Side-chain mutations in a minibinder against the RuvABC endonuclease subunit

The binding site on the endonuclease subunit of the Holliday junction resolvasome RuvABC, from Pseudomonadota, posed an awkward chemical problem. Much of it lay in loops, with lysines and arginines interspersed among acidic residues, so a binder had to compete with water for polar groups while accommodating charges of both signs.

Target sequence: MKVLGFRGDPKAPRYAVVSEVGGAYTLENAASDNKLSVPAPIGEDADAERLDWLYHEILAIFDAHPGIAKVMIKQNEYTQNDTKAKRKSAHADAAVVLACAHRGIPVELKIYSSMPTTSRDTKQHAETRVGKTDKYWDNKMADAVNAAWWGLRRP

Starting 74-residue minibinder: MLLDIVRAAREGFPDPEDQFNFAAEEVDDAPEVTQELADEVDRVIWNAGDDDRELRAGLDRIERLVRRFDRERQ

A model of the two together, with the target as the first chain:
């Protein structure tokens, strides 16, 4: 079974494709590009173009990884403040949701407490539970790995 | 103190990208942060580059913002 984990970001969302076979977890895109950097010249105010690009990147990921049964998104924590960065991350999440709807793939959105992990622990948990990427190993990449892992634990 | 978040970022992560992202997100999520400070941190987030030098400069800017904020609250 495969799950795609996603972590939104204003300029470079992260994704992880994790499979489980016989109790063993594999990070399928450990050696590939897993940081979806917005291409030049798409700028800060070009929301429609940026989201259209991301939508199609996600469809391409589904095509490159047949058998993804579910998508798990680590969304922004619920807080009182609202910023452009939080909005753009949420917009990225929505583009993924639309790609899932287009392909008939179930999607869930979670915060840290529902995954379970924390911002401090996310890298250590991802490494213990699944593994790490060869490139771009940071907290947001670990969030994507943990989201995918949690989706495999909750079919 | 919001400055404790920046210290935790510097001490808790060796990687400049992790330090920056942790500090920016945790400051923005802190219960005492004002919308004005959150907007300033947001500009730093959007203007941050991808290389270590730019990420270190971004974290230094967040530190200056939180130091000013902490002083003004005392």
């Amino acid at each position: 079974m495969k799950v795609l984990g996603f972590r939104g970001d204003p300029k470079a969302p992260r994704y992880a494709v994790v499979s489980e076979v016989g109790g063993a977890y594999t990070l399928e895109n450990a050696a590939s590009d897993n940081k979806l950097s917005v291409p030049a010249p798409i700028g800060e105010d070009a929301d429609a173009e940026r989201l259209d690009w991301l939508y199609h990147e996600i469809l391409a990921i589904f095509d490159a990884h047949p058998g993804i049964a579910k998508v798990m998104i680590k969304q922004n924590e619920y807080t009182q403040n609202d910023t452009k960065a939080k909005r753009k991350s949420a917009h990225a999440d929505a583009a993924v949701v639309l790609a899932c709807a287009h392909r008939g793939i179930p999607v869930e959105l979670k915060i840290y407490s529902s995954m379970p992990t924390t911002s401090r622990d996310t890298k250590q948990h991802a490494e213990t539970r699944v593994g790490k990427t060869d490139k771009y190993w940071d907290n947001k990449m670990a969030d994507a790995v943990n989201a995918a892992w949690w989706g495999l634990r909750r079919p | 103190m919001l400055l404790d978040i920046v210290r935790a970022a510097r001490e808790g992560f060796p990687d400049p990208e992790d330090q920056f992202n942790f500090a920016a997100e945790e400051v923005d999520d802190a219960p005492e942060v004002t919308q004005e400070l959150a907007d300033e941190v947001d500009r730093v987030i959007w203007n941050a580059g991808d290389d270590d030098r730019e990420l270190r400069a971004g974290l230094d800017r967040i530190e200056r913002l939180v130091r000013r904020f902490d002083r003004e609250r005392q």

All structures and changes in binding described here were predicted, and none was measured. Each design was made by mutating the reference, meaning the best binder so far, and its mutations were carried forward only if it ranked better.

(1) The first design had proline in place of Asp18 and glutamate in place of Phe22, both in helix 2. Asp18 had formed a salt bridge with target Lys123, lain against Asp138 and hydrogen-bonded to the Asn139 backbone, while Phe22 had rested on target Ser119 and Arg120. The pair ranked far worse than the starting binder. No reliable binding pose emerged; a distorted helix, lost aromatic packing or both may have been responsible.

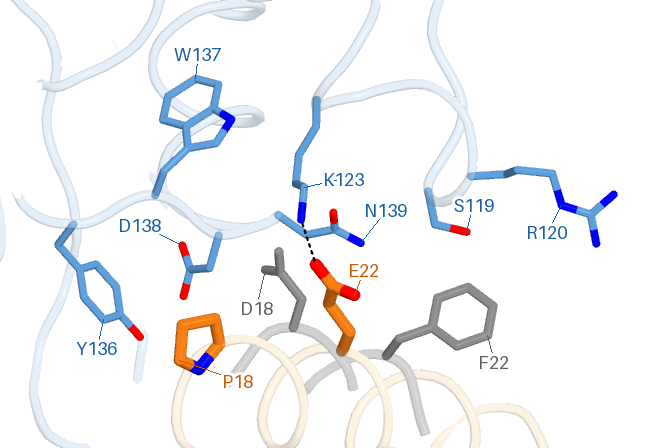
Proline in place of Asp18 and glutamate in place of Phe22 near target Ser119, Arg120, Lys123 and Asn139, with old side chains gray, new ones orange and target residues blue. Only one of the repeated predictions is pictured each time, with dashes for its possible hydrogen bonds; the discussion ignores those that don't recur across predictions.

(2) Tyrosine was put in place of Asp42 in helix 3, and valine in place of Ala48 in the following loop. Asp42 had touched target Thr83 and Lys84 and hydrogen-bonded to the backbone of Lys84 and Ala85; the Ala48 backbone had bonded to target Lys11. The calculation strongly favored this design, which became the reference. Tyr42 packed against target Pro10, Glu44, Lys84, Ala85 and Lys88 and hydrogen-bonded to the Glu44 backbone, whereas Val48 only grazed Lys11. The ring plausibly suited the nonpolar surface of the proline and the lysine stems, although the two mutations were not tested separately.

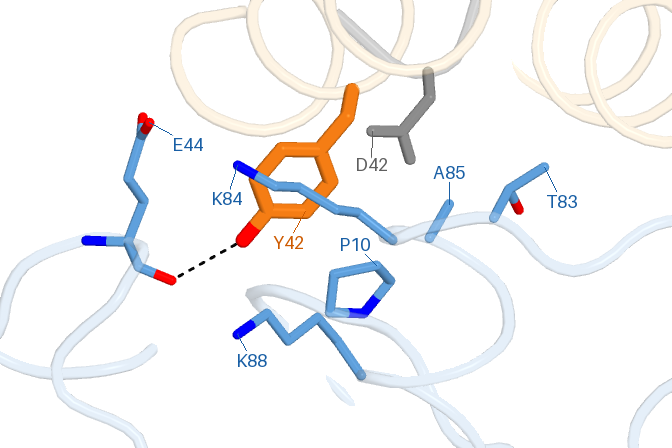
Tyrosine in place of Asp42, with target Pro10, Glu44, Thr83, Lys84, Ala85 and Lys88.

(3) Lysine in place of Tyr42 exchanged the ring lying among target Pro10, Glu44, Lys84, Ala85 and Lys88 for a flexible cation. This was expected to hurt binding severely. The binder could not be placed with confidence, perhaps because lysine gave up the ring's packing and brought positive charge near two target lysines.

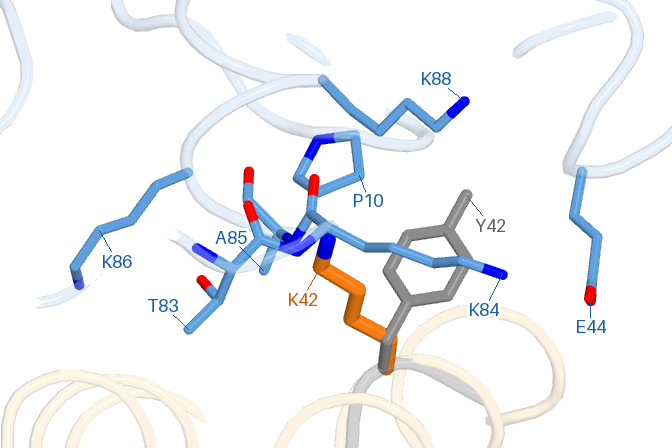
Lysine in place of Tyr42, laid onto the earlier design's pose, with target Pro10, Glu44, Lys84 and Lys88.

(4) This design carried tryptophan in place of Glu17 in helix 2. The glutamate had made salt bridges with target Arg14 and Lys35 while lying against the like-charged Asp138. The design outperformed the reference in silico by a wide margin and replaced it. Trp17 lay against target Lys35, Tyr136 and Asp138, with hydrogen bonds to Asp138 and the Tyr136 backbone. Broader packing and relief of repulsion probably outweighed the lost salt bridges.

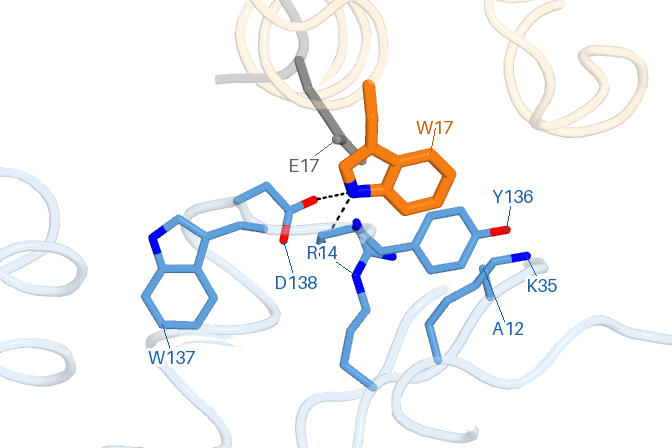
Tryptophan in place of Glu17, with target Arg14, Lys35, Tyr136 and Asp138.

(5) Asparagine was introduced in place of Asp28 in helix 2. The aspartate had paired with target Lys86, packed and hydrogen-bonded with Thr83, and bonded through its backbone to Asn81. The mutation was heavily disfavored by the calculation. Asn28 kept both hydrogen bonds but lost the salt bridge and the packing, and binder Trp17 also lost contacts. Since the two side chains are similar in shape, charge was the likely difference.

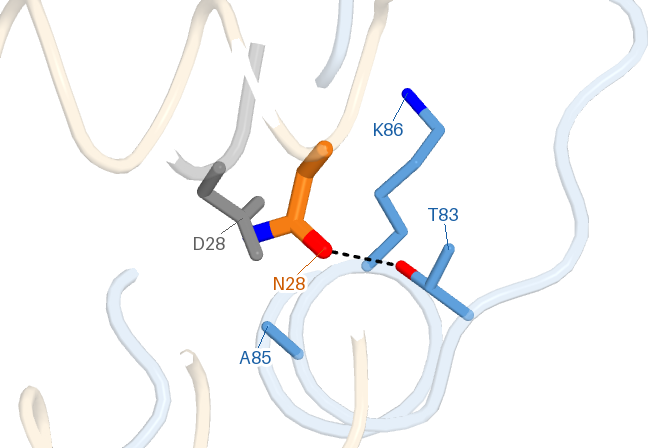
Asparagine in place of Asp28, with target Thr83, Ala85 and Lys86.

(6) Glutamine in place of Glu25, in helix 2, accompanied valine in place of Tyr42. Glu25 had only brushed target Lys140, while Tyr42 had covered the target patch around Pro10 and Ala85. The design ranked far worse and yielded no dependable pose. Valine may have been too short to span the patch, but an effect of Gln25 could not be excluded.

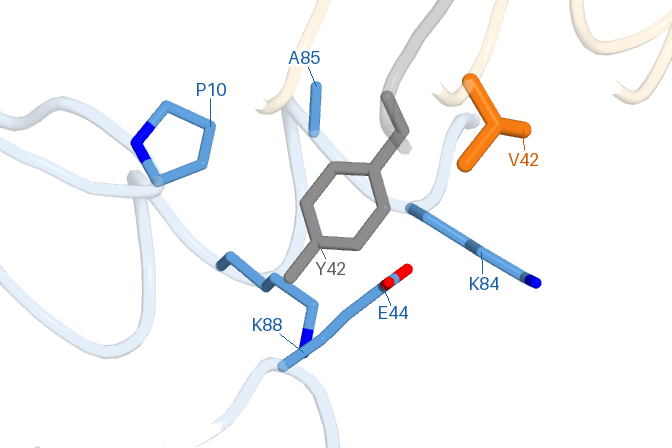
Valine in place of Tyr42, with target Pro10, Glu44, Lys84, Ala85 and Lys88.

(7) Aspartate was put in place of Asn21 in helix 2, and leucine in place of Trp46 in helix 3. Asn21 had hydrogen-bonded to target Arg14, and Trp46 had spread across target Pro10, Lys11, Val38, Gly43, Glu44 and Arg50. The combination greatly underperformed in silico. Asp21 gained a salt bridge to Arg14 but sat near target Asp9 and Asp138, while Leu46 retained only Glu44 packing and a backbone bond to Lys11. Either repulsion or reduced coverage could have explained the result.

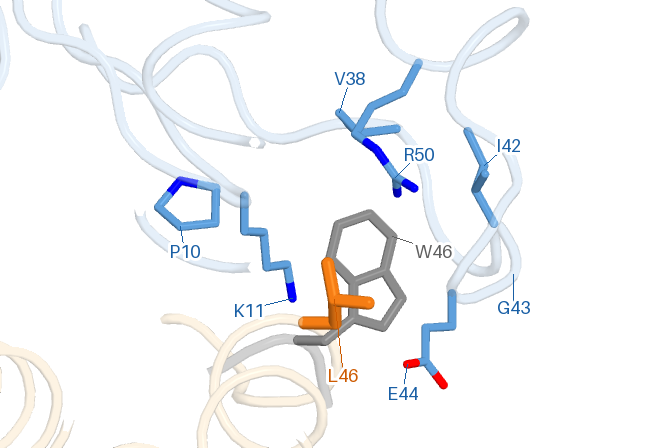
Leucine in place of Trp46, with target Pro10, Lys11, Val38, Glu44 and Arg50.

(8) Tyrosine in place of Phe13, in a loop, came with glutamate in place of Gln35, in helix 3. Phe13 had scarcely reached target Lys123, and Gln35 had hydrogen-bonded to the backbone of target Asp82. Together they were expected to hurt binding greatly. Tyr13 skimmed target Ser119, Arg120 and Asn139, Glu35 held no lasting contact, and binder Asp28 lost its salt bridge. Glutamate cannot donate a hydrogen bond as glutamine does, which may have contributed.

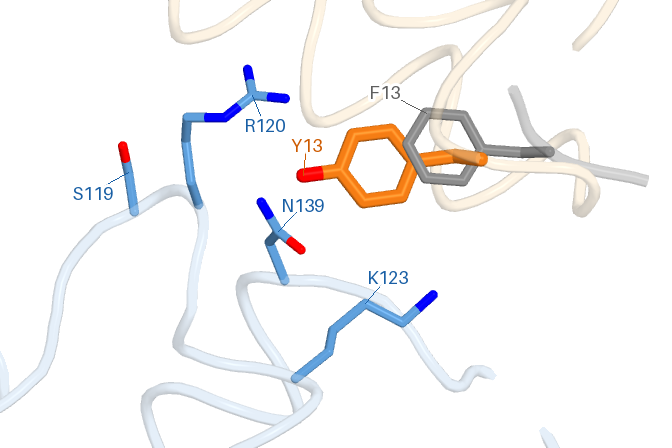
Tyrosine in place of Phe13, with target Ser119, Arg120, Lys123 and Asn139.

(9) Proline in place of Asp18 was tried alone, where the aspartate had paired with target Lys123 and touched Asp138. The calculation strongly disfavored it and found no trustworthy pose. Proline lacks both the charge and the backbone amide hydrogen used within a helix, so it probably cost the salt bridge and strained helix 2.

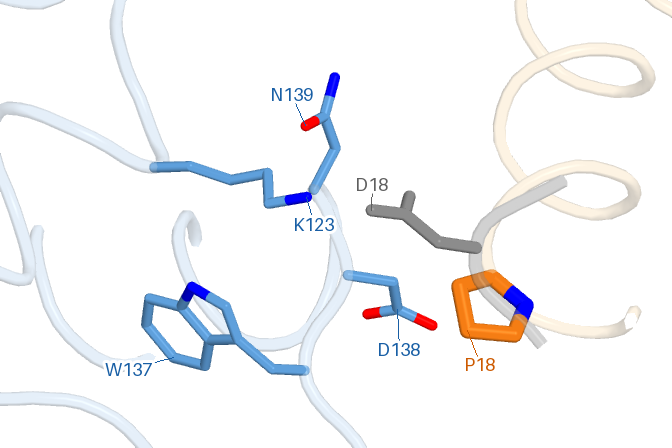
Proline in place of Asp18, with target Lys123, Trp137, Asp138 and Asn139.

(10) Tyrosine was introduced in place of Asp50, a loop residue that had formed a salt bridge with target Lys35 and leaned on Tyr136. This design ranked far worse. Tyr50 made only glancing contact with target Lys11, Ala40 and Ile42, so an ion pair was apparently surrendered for little new packing.

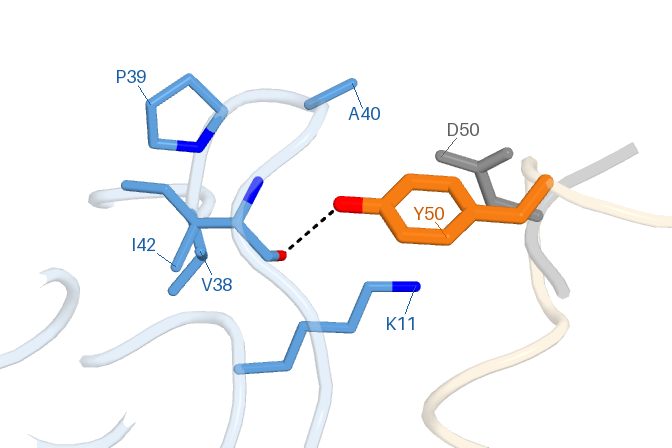
Tyrosine in place of Asp50, with the old binder laid onto the new pose, near target Lys11, Ala40 and Ile42.

(11) Aspartate in place of Asn21 was combined with phenylalanine in place of Tyr42. The old residues had hydrogen-bonded to target Arg14 and the target Glu44 backbone, respectively. In silico, the design underperformed by a large margin. Phe42 packed against the same residues as tyrosine but lacked its hydrogen bond, and Asp21 paired with Arg14 while lying close to target Asp138. The missing hydroxyl and the charge repulsion were both plausible causes.

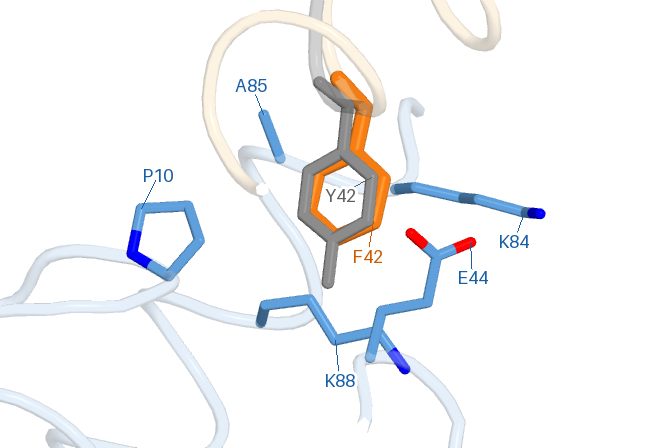
Phenylalanine in place of Tyr42, with target Pro10, Glu44, Lys84, Ala85 and Lys88.

(12) Helix 3 received tryptophan in place of Tyr42 and histidine in place of Arg43. Tyr42 had bonded to the backbone of target Glu44, a residue that Arg43 only brushed. The design ranked worse. Trp42 preserved the packing partners of tyrosine, and both new residues hydrogen-bonded to Glu44, but binder Asn21 lost target Arg14 and binder Trp46 lost target Pro10. The larger ring may have disturbed the fit, although its effect was not separated from that of His43.

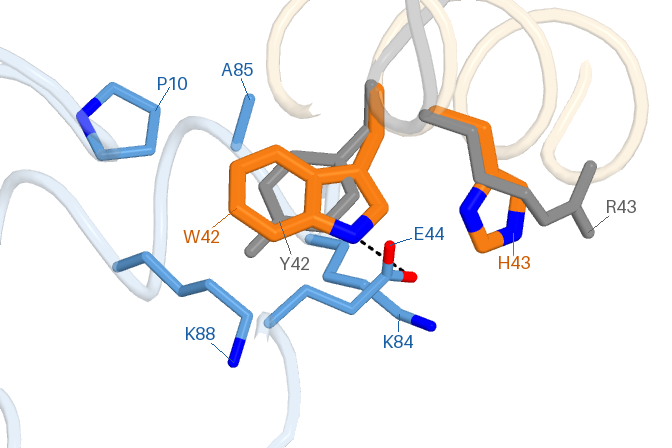
Tryptophan in place of Tyr42 and histidine in place of Arg43, with target Pro10, Glu44, Lys84 and Lys88.

(13) Methionine was put in place of Asp50, the loop partner of target Lys35 and Tyr136. The mutation was expected to hurt binding severely. Met50 lay against Lys35 without a salt bridge, and binder Trp17 and Asn21 lost hydrogen bonds. As with tyrosine at this position, nonpolar contact seemed a poor substitute for charge.

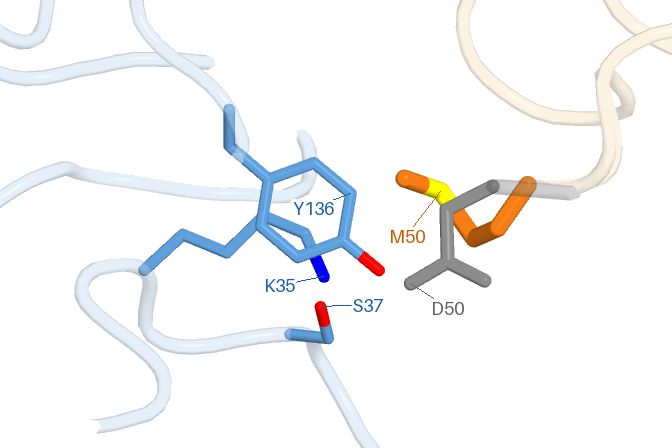
Methionine in place of Asp50, with target Lys35, Ser37 and Tyr136.

(14) Alanine in place of Val33, in a loop, accompanied arginine in place of Asp39, in helix 3. The old residues had lightly touched target Asn81 and Lys84, respectively. The pair was strongly disfavored by the calculation, and its pose was uncertain. Such marginal contacts did not explain the result, though arginine might have repelled Lys84.

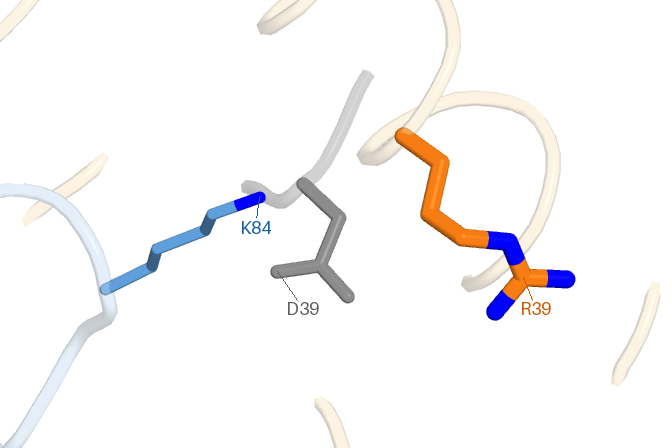
Arginine in place of Asp39, with target Lys84.

(15) Helix 2 received glutamate in place of Trp17 and asparagine in place of Asp29. Trp17 had covered target Lys35, Tyr136 and Asp138; Asp29 had paired with target Lys86 and bonded through its backbone to Asn81. The design underperformed in silico. Glu17 regained its salt bridges to target Arg14 and Lys35 but again lay against Asp138, while Asn29 traded its salt bridge for a hydrogen bond. Either change could have contributed.

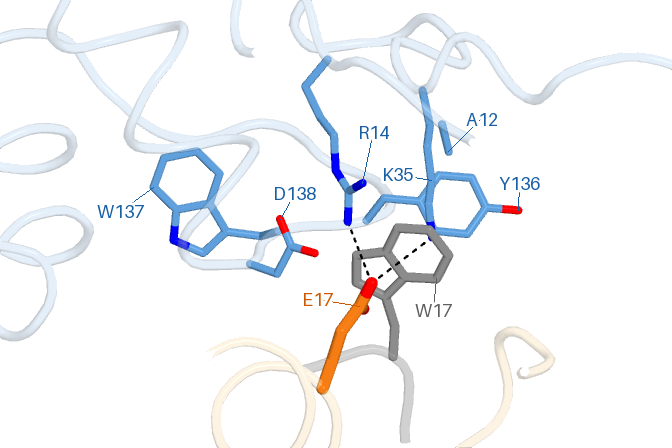
Glutamate in place of Trp17, with target Arg14, Lys35, Tyr136 and Asp138.

(16) Lysine in place of Arg43 and histidine in place of Asn47 altered helix 3 residues that had just reached target Glu44 and Lys11, respectively. The design ranked far worse. Neither new residue kept a steady contact, and the binder shifted, separating its Trp17 from target Lys35 and Tyr136. That movement may have been costly, but the local contacts did not reveal its cause.

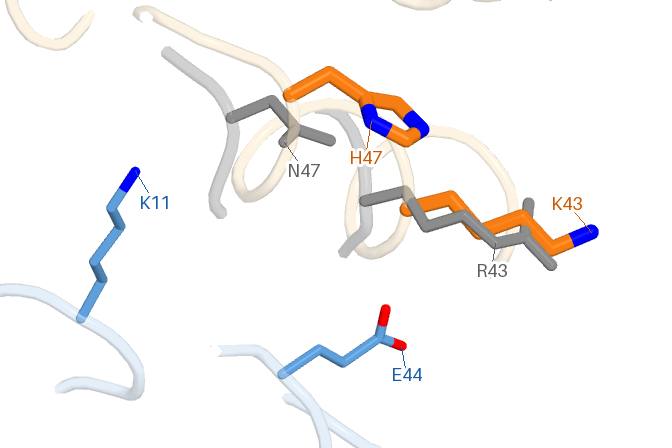
Lysine in place of Arg43 and histidine in place of Asn47, with target Lys11 and Glu44.

(17) Glutamine was put in place of Ala38 and valine in place of Arg43, both in helix 3. Ala38 had sat against target Thr83, and Arg43 had grazed target Glu44. The calculation heavily disfavored the design and gave no convincing pose. Glutamine may have crowded Thr83, or the β-branched valine may have weakened the helix.

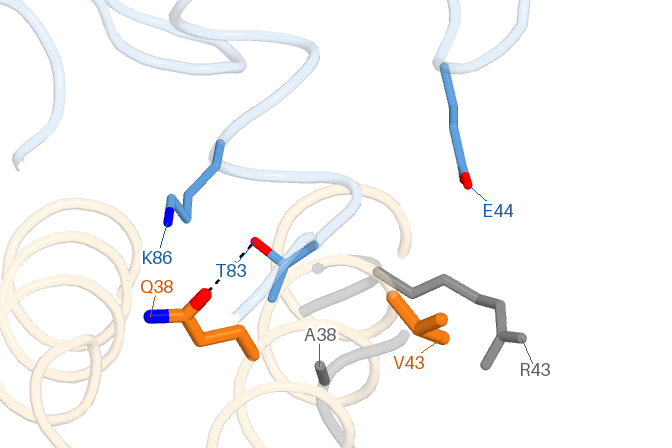
Glutamine in place of Ala38 and valine in place of Arg43, with target Glu44, Thr83 and Lys86.

(18) Asparagine in place of Asp29, the partner of target Lys86 and Asn81, was tried alone. It was expected to hurt binding. Asn29 kept the backbone bond to Asn81, touched target Thr79 and hydrogen-bonded to Lys86, but these contacts apparently did not make up for the salt bridge.

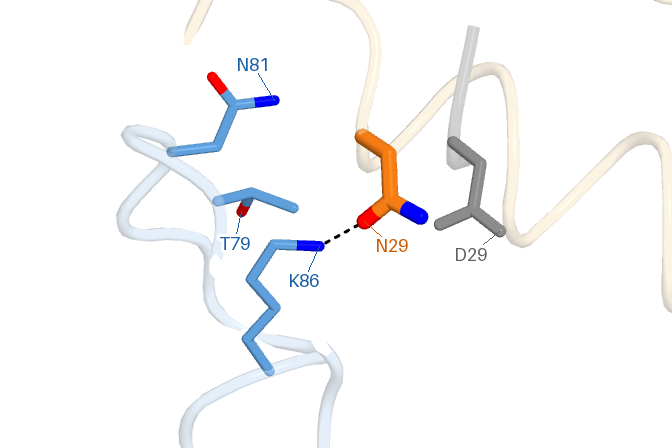
Asparagine in place of Asp29, with target Thr79, Asn81 and Lys86.

The best binder overall was design 4, with tryptophan in place of Glu17, tyrosine in place of Asp42 and valine in place of Ala48. It ranked far better than the starting binder, and its interface was predicted with confidence.

Final sequence: MLLDIVRAAREGFPDPWDQFNFAAEEVDDAPEVTQELADEVYRVIWNVGDDDRELRAGLDRIERLVRRFDRERQ

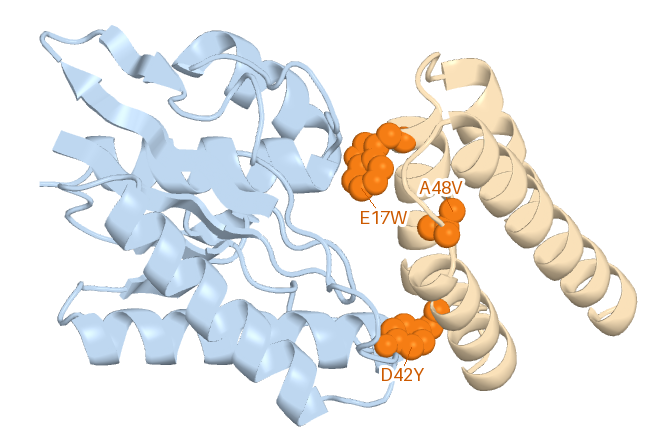
The whole final complex, with the target pale blue, the binder pale orange and side chains that differ from the start as orange spheres.

Despite the charge of this site, the predictions favored large aromatic side chains at three binder positions. Trp17 combined packing and hydrogen bonding at target Tyr136 and Asp138. Tyr42 covered the target patch around Pro10 and Ala85 while bonding to the Glu44 backbone, and Trp46 covered the adjoining surface, although it was mutated only in a pair.

Around these rings, the predictions favored binder aspartates facing target lysines: Asp28 and Asp29 at Lys86, Asp50 at Lys35, and Asp18, compared only with proline, at Lys123. Paired mutations gave more tentative support to neutral amides at binder positions 21 and 35 and a small residue at 38. The calculation disfavored neutralizing those aspartates, putting proline at position 18 or lysine at 42, and every other design that replaced Tyr42. Even lightly contacting binder residues, such as Arg43 and Asn47 mutated together, could not be assumed free to change.